The target is a bacterial non-heme chloroperoxidase, with this sequence: MPYIKTRDGTDLYVKDWGSGRPVVLVHGWPLSADSWDAQAMALADAGFRAIAYDRRGFGRSGQPWNGYDYDTLSDDLADVLDQTGAGQDATLIGFSMGGGEVARYMSRHDGKGVIGAGLISSVVPYMLKTEDNPDGVPEETLQSIADGIKKDRYGFFPGFFQDFFGVGFISSPVSSETVDWACQVTNQAGLRGILKCAESFGHTDFRGDLPAFRVPTLIVHGTSDKTVPIDASGRAAAKGISQSQLVEYDGAPHGLTVTESDRFTGDLLTFLGR

Its binding site combines several helical stretches with neighbouring loops. The starting design is a 71-residue, two-helix minibinder: GRVLTGEEYVAHIEAKRLNYYFFKALDNLLKVLEASDDGDGVYSDGDIERARRDFIAAASDLLSYLREHYG

This is the structural model for those sequences.
């Protein structure tokens, strides 16, 4: 069954590969479950049940007008766990924005059924620069992202994905076809969901969610991540989660699940006990 | 890594957009030139000239922008 229906009636597309202990993969903005395919295949080959779903507003999922707050987004994760039968012995892995669903699930749903967590290039704990979060991203920068998308999302995202994948002016760790793929996925997502999710991951404070991580937690972050600065995110999350292990990928960009795919897949499998 | 301000971010993203088009134009030019060396007739002289012009335009746009905004 490729769809589950959330408690507010939104259809979510689910990919469910392999068998064994469930590993649930939550994609980043503005992509889809397909961004996890390399890891999902490796997990399935290694004897895990890899579950990845399209967030509301994205990919093949429904595009409701509302429900892009992290309470609703974490309720969607809970509905996926429940309706796939993966709510026992689950490991939740969130990339970028998707780390926020994981964090809010741990606090809002008391980590029900979860035995491990992963925060990968994640926005957790707090992206916004404030007086008490000085390493964050300035409000005006977040507004420039939103304004650029509103003005011409088709012209905005090619440049965004250059930083995302660490494409330099004389070198690229990915093919131009990889960037084209990311743009194509993004262009099919709902404009409402893209904008509302950017507002949500940019402004939601997850610092209060960190104590709820009472399971082994893998934190992976690239030191050259220009989208989600490591000091406000991976490093700060590691300070707030006592059962965490922080792995910094020196020189890696935001999209390290792609640019460092073999290394990341290996580290993920090691974390899972393989 | 220094976090960019709004104005710095706008300039940075535009430079990255021009870089994306530069590499696409370069890739297309190389494809067209390689195919025409074999004389297989897939690309006309007009196709080759258009690929050259597109690459030169993309390269000029990127370099001009970098000079203006980054010295």
């Amino acid at each position: 069954m490729p769809y589950i229906k959330t408690r507010d009636g939104t259809d979510l597309y689910v990919k469910d590969w392999g068998s064994g202990r469930p590993v649930v993969l939550v994609h980043g903005w503005p992509l889809s479950a397909d961004s996890w395919d390399a890891q999902a295949m490796a997990l399935a080959d290694a004897g895990f049940r890899a579950i990845a779903y399209d967030r509301r507003g994205f990919g093949r999922s429904g595009q409701p007008w509302n429900g892009y707050d992290y309470d609703t987004l974490s309720d969607d994760l809970a509905d996926v766990l429940d309706q796939t039968g993966a709510g026992q012995d689950a490991t939740l892995i969130g990339f970028s924005m998707g780390g926020g669903e994981v964090a809010r699930y741990m606090s809002r749903h008391d980590g029900k059924g979860v035995i491990g967590a992963g925060l990968i290039s994640s926005v957790v704990p707090y992206m916004l620069k404030t007086e008490d979060n000085p390493d964050g991203v300035p409000e005006e920068t977040l507004q420039s992202i939103a304004d650029g998308i509103k003005k011409d999302r088709y012209g905005f995202f090619p440049g965004f994905f250059q930083d995302f994948f660490g494409v330099g002016f004389i070198s690229s760790p990915v093919s131009s076809e990889t960037v084209d793929w990311a743009c194509q996925v993004t262009n099919q997502a709902g404009l409402r969901g893209i904008l509302k999710c950017a507002e949500s991951f940019g402004h939601t404070d997850f610092r209060g969610d960190l104590p709820a991580f009472r399971v082994p937690t893998l934190i992976v972050h690239g030191t050259s991540d220009k989208t989600v600065p490591i000091d406000a995110s991976g490093r700060a999350a590691a300070k707030g989660i006592s059962q965490s292990q922080l792995v910094e990928y020196d020189g890696a960009p935001h999209g390290l699940t792609v640019t460092e795919s073999d290394r990341f897949t290996g580290d993920l499998l090691t974390f899972l006990g393989r | 890594g220094r976090v960019l301000t709004g104005e710095e971010y706008v300039a940075h993203i535009e430079a990255k957009r021009l870089n994306y088009y530069f590499f696409k134009a370069l890739d297309n030019l190389l494809k067209v030139l390689e195919a025409s060396d074999d004389g297989d007739g897939v690309y006309s002289d007009g196709d080759i000239e258009r690929a050259r012009r597109d690459f030169i335009a993309a390269a000029s746009d990127l370099l001009s922008y970098l000079r203006e905004h980054y010295g």

All structures and effects described here come from computational prediction and may not reflect real binding. The binder's first helix runs along the site, from target Thr141 to Asp180, while its second helix meets the target's loop residue Phe169. Each mutant is built on the best design so far, the incumbent, and compared with it.

After p.Val3Pro/p.Lys16Met, the binder is predicted to hold the target more tightly than the starting design does. In the binder's N-terminal loop, Pro3 keeps valine's contacts with target Val137 and Pro138 but not Pro229. In the first helix, Met16 gives up lysine's salt bridge to target Asp163 and hydrogen bond to the Val167 backbone. It also removes a positive charge near target Lys226 and reaches Phe169, which may repay those losses, although neither swap is tested alone. Both are carried forward.

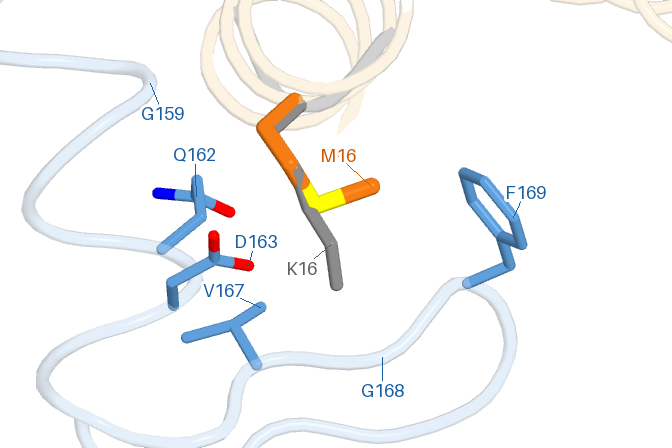
The p.Lys16Met swap beside target Gly159, Gln162, Asp163 and Phe169, with the old side chain gray, the new one orange and target residues blue. The close-ups each come from a single predicted structure, whose polar contacts are dashed; only those that persist from model to model count as bonds in the text.

What p.Arg17His/p.Asn19Ser does to predicted binding is reduce it. His17 only grazes target Gly155, against which arginine rested. Ser19 hydrogen-bonds to target Gln162 but loses asparagine's bond to the Gly168 backbone and its contact with Phe169. Reduced reach at either position could be responsible, and the incumbent stays.

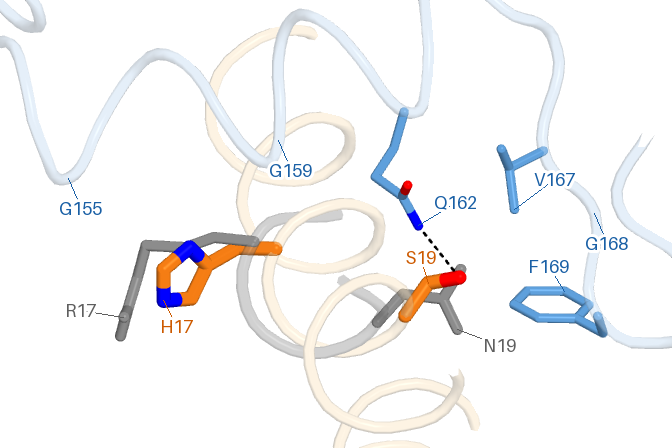
The p.Arg17His/p.Asn19Ser swaps with target Gly155, Gln162, Gly168 and Phe169.

The p.Arg17Met/p.Phe22Glu mutant is expected to weaken binding greatly. Met17 also loosens the contact with target Gly155, and Glu22 loses phenylalanine's marginal contact with target Phe169. Such small changes do not explain so large a drop, though a carboxylate near that hydrophobic ring may be unfavorable.

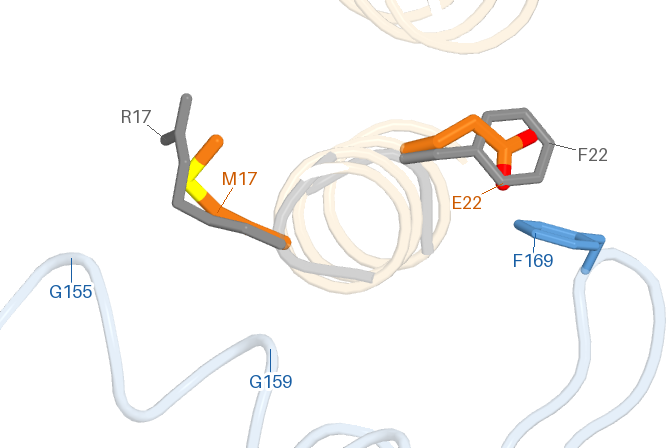
The p.Arg17Met/p.Phe22Glu swaps with target Gly155, Gly159 and Phe169.

After p.Tyr20Gly/p.Leu66Ala, the modelled hold on the target is far looser. Binder Tyr20 lies against target Pro158, Gln162 and Val179 and hydrogen-bonds to Asp180, whereas glycine merely brushes Gln162. In the second helix, Ala66 falls short of target Phe169, which also loses contact with binder Met16. The pair strips packing from two places, and glycine may destabilize the helix as well.

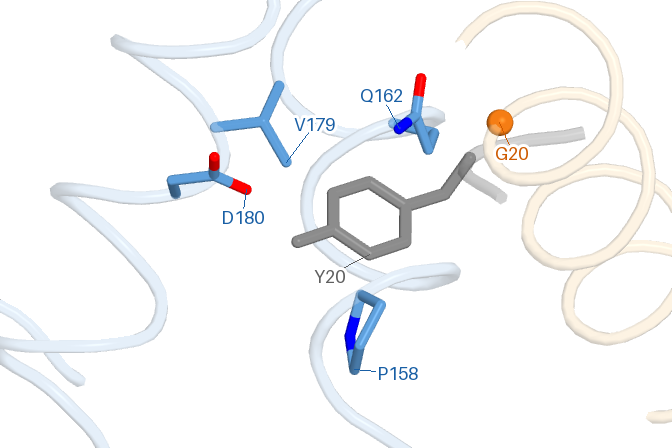
The p.Tyr20Gly swap with target Pro158, Gln162, Val179 and Asp180.

The effect of p.Ile13Ala on predicted binding is essentially nil. Alanine abandons isoleucine's contacts with target Phe156 and Gly159, while binder Thr5 gains a backbone hydrogen bond to target Thr141 and binder Met16 meets Asp163. Small adjustments may therefore offset the lost packing. The incumbent keeps Ile13.

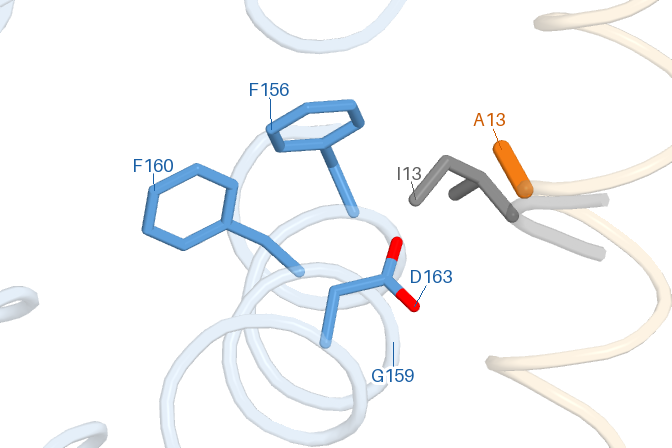
The p.Ile13Ala swap with target Phe156, Gly159 and Phe160.

The p.Thr5Asn swap is expected to improve binding. Threonine, in the loop just before the first helix, lightly touches target Glu140 and Thr141, and asparagine adds only a glancing contact with Pro138. The contacts offer little explanation; asparagine often caps the start of a helix, but so does threonine. This mutant becomes the incumbent.

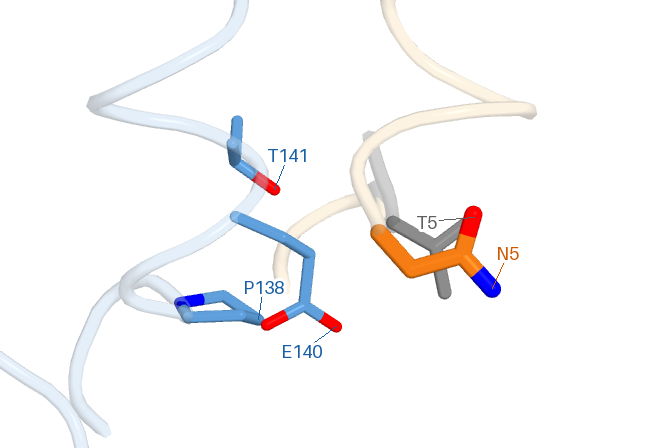
The p.Thr5Asn swap with target Pro138, Glu140 and Thr141.

After p.Tyr9Gly/p.Leu62Asn, the binder is predicted to hold on far more loosely, and it can no longer be placed on the target with confidence. In the incumbent, Tyr9 sits against target Thr141, Ile145 and Phe156, and Leu62 against Phe169. Removing the ring and making the leucine polar plausibly undermines two separate hydrophobic patches, but their shares cannot be told apart.

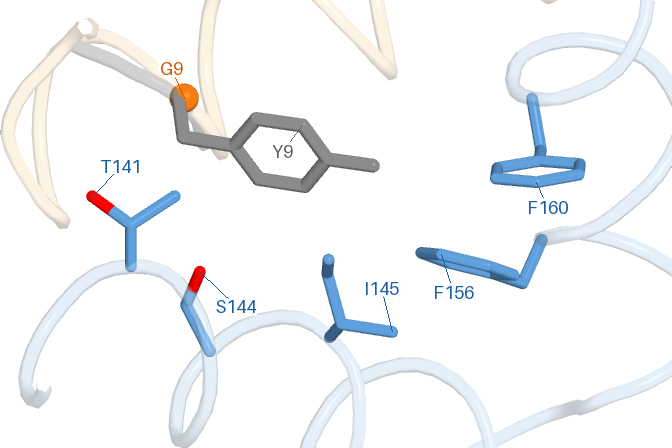
The p.Tyr9Gly swap with target Thr141, Ile145 and Phe156.

What p.Ser44Thr does to computed binding is next to nothing. Neither side chain at this binder loop position makes lasting contact with the target, as fits a conservative change away from the interface. Ser44 is retained.

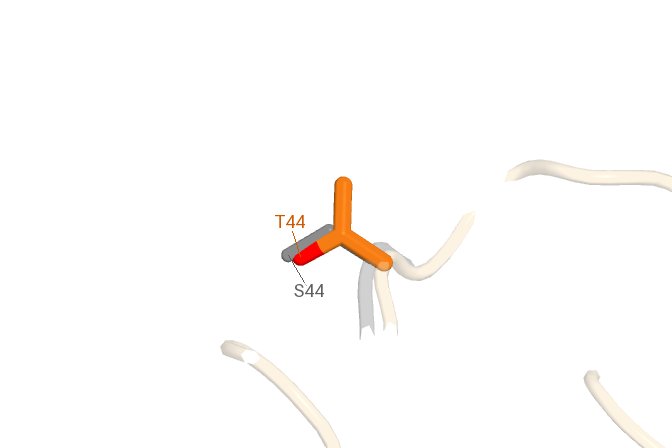
The p.Ser44Thr swap, with no target residue close enough to be drawn.

The p.Tyr9Trp/p.Leu66Phe mutant is expected to weaken binding sharply. Trp9 still meets target Thr141 and Ile145 but misses Phe156, while Phe66 keeps leucine's contact with Phe169. Binder Ile13 also loses contact with target Phe160, and binder Asn19 its hydrogen bond to Gln162. One or both larger rings may unseat the first helix, suggesting that shape matters as well as hydrophobicity.

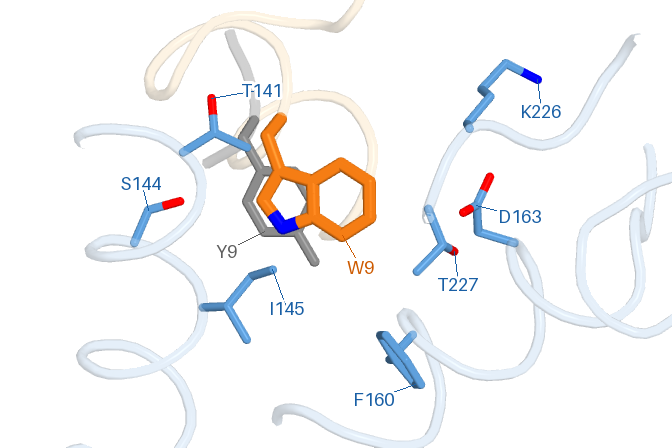
The p.Tyr9Trp swap with target Thr141, Ile145, Phe160 and Asp163.

After p.Leu26Lys/p.Asp61Arg, the modelled grip is tighter than the incumbent's. Neither original residue steadily contacts the target; Lys26 just reaches target Ile170, and Arg61 stays clear. A like-charge approach between binder Asp27 and target Glu177 disappears. The added positive charge may suit a site bearing several acidic residues, but no new salt bridge supports this, and neither swap can be credited alone. Both join the incumbent.

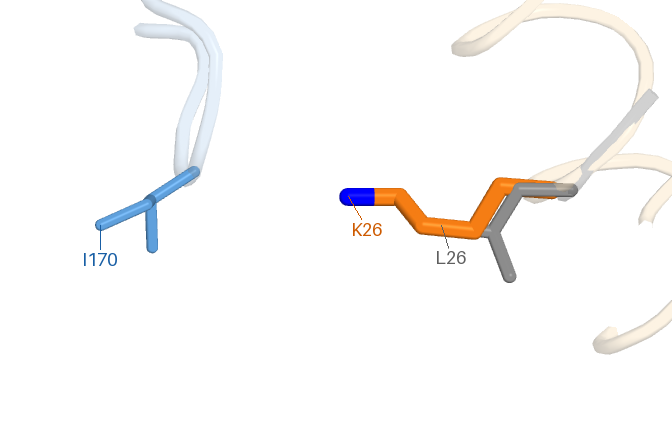
The p.Leu26Lys swap with target Ile170.

What p.Tyr9Asn/p.Asn19Gly does to predicted binding is reduce it greatly. Asn9 keeps target Thr141 and hydrogen-bonds to Ser144, but no longer covers Ile145 or Phe156. Gly19 forfeits the hydrogen bonds to target Gln162 and Gly168 and the contact with Phe169. Binder Gly6 also loses its backbone bonds to Thr141 and Ser144. The new polar contact appears to be poor compensation for these combined losses.

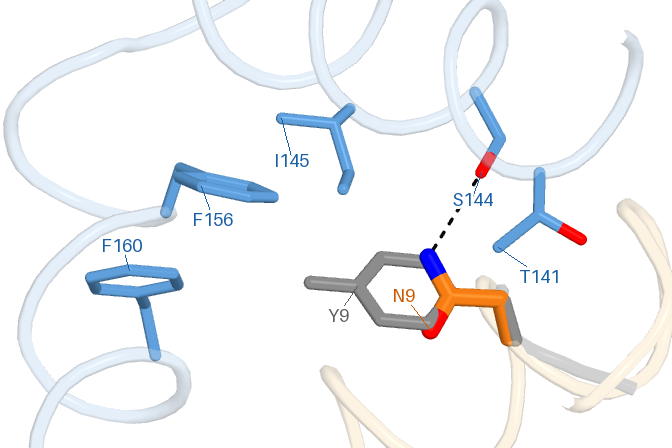
The p.Tyr9Asn swap with target Thr141, Ser144, Ile145 and Phe156.

The p.Phe23His/p.Gly71Gln mutant is expected to leave binding about as it is. Binder Phe23 spreads across the target loop at Val167, Gly168, Phe169, Ser171 and Ser172; histidine keeps Val167 and hydrogen-bonds to the Gly168 backbone. Target Phe169 trades binder Met16 and Asn19 for Phe22 and Leu63, so rearranged packing and the new bond may balance the losses. The binder's terminal position 71 stays off the interface, and neither swap is kept.

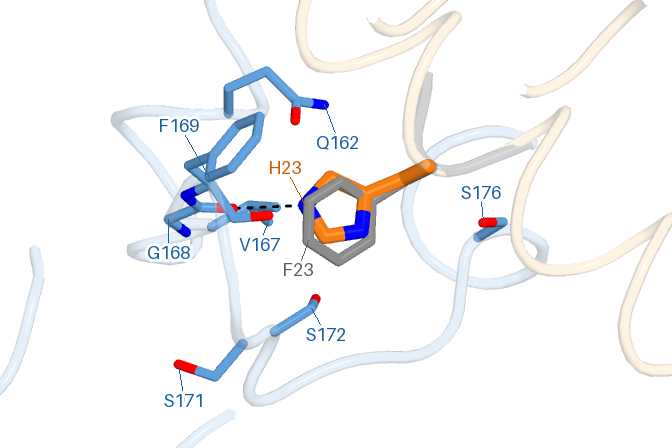
The p.Phe23His swap with target Val167, Gly168, Phe169, Ser171 and Ser172.

After p.Tyr20Ile, the binder is predicted to hold the target far more loosely. Isoleucine preserves the contacts with target Pro158 and Gln162 but reaches neither Val179 nor Asp180. Binder Gly6, Ile13 and Asn19 lose interactions too. This single swap isolates Tyr20 and, in line with the glycine mutant, suggests that the position needs the ring's reach, its hydroxyl or both.

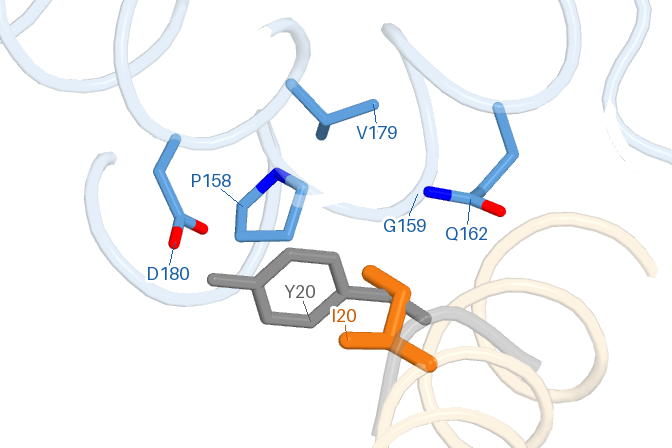
The p.Tyr20Ile swap with target Pro158, Gln162, Val179 and Asp180.

The effect of p.Pro3His/p.His12Lys is to reduce predicted binding. His3 keeps proline's contacts with target Val137 and Pro229, extends to Pro138 and hydrogen-bonds to the backbones of Asp135 and Gly136. Lys12 replaces histidine's hydrogen bond and packing at target Asp163 with a salt bridge. These apparent gains do not account for the result, although binder Gly6 loses its bond to target Thr141 and binder Ile13 its contact with Phe160.

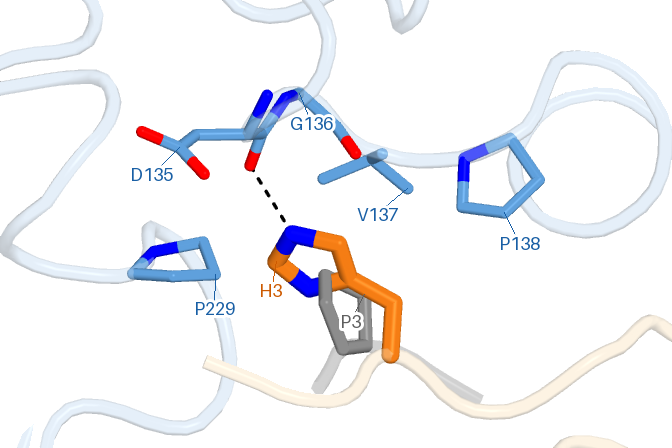
The p.Pro3His swap with target Asp135, Gly136, Val137, Pro138 and Pro229.

The best design overall, p.Val3Pro/p.Thr5Asn/p.Lys16Met/p.Leu26Lys/p.Asp61Arg, is predicted to bind far better than the starting design, with a confidently modelled interface. Its sequence is: GRPLNGEEYVAHIEAMRLNYYFFKAKDNLLKVLEASDDGDGVYSDGDIERARRDFIAAASRLLSYLREHYG

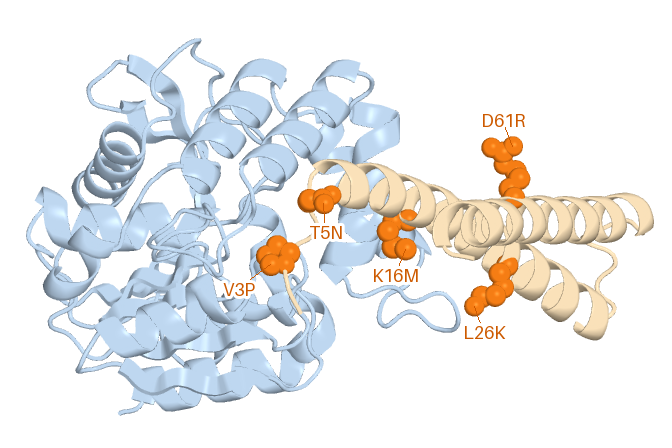
The whole final complex, with the target pale blue, the binder pale orange and the side chains that differ from the start as orange spheres.

Against this target, the predictions favor a helix anchored by two tyrosines. The clearest case is binder Tyr20, which spans target Pro158, Gln162 and Val179 and bonds to Asp180. Binder Tyr9 covers Thr141, Ile145 and Phe156, and every mutant replacing it fares far worse, though each carries a second swap. Around target Phe169, the favored arrangement is nonpolar Met16, Leu62 and Leu66, with Asn19 bonding to Gln162 and the Gly168 backbone. Asn5 is preferred to threonine, while Pro3, His12, Arg17, Phe22 and the positive pair Lys26 and Arg61 have support only from paired swaps. Positions 13 and 23 tolerate alanine and histidine, respectively, without gain. The predictions argue against shrinking or enlarging the anchors, thinning the packing around Phe169, and assuming that an extra hydrogen bond or salt bridge will make a better binder.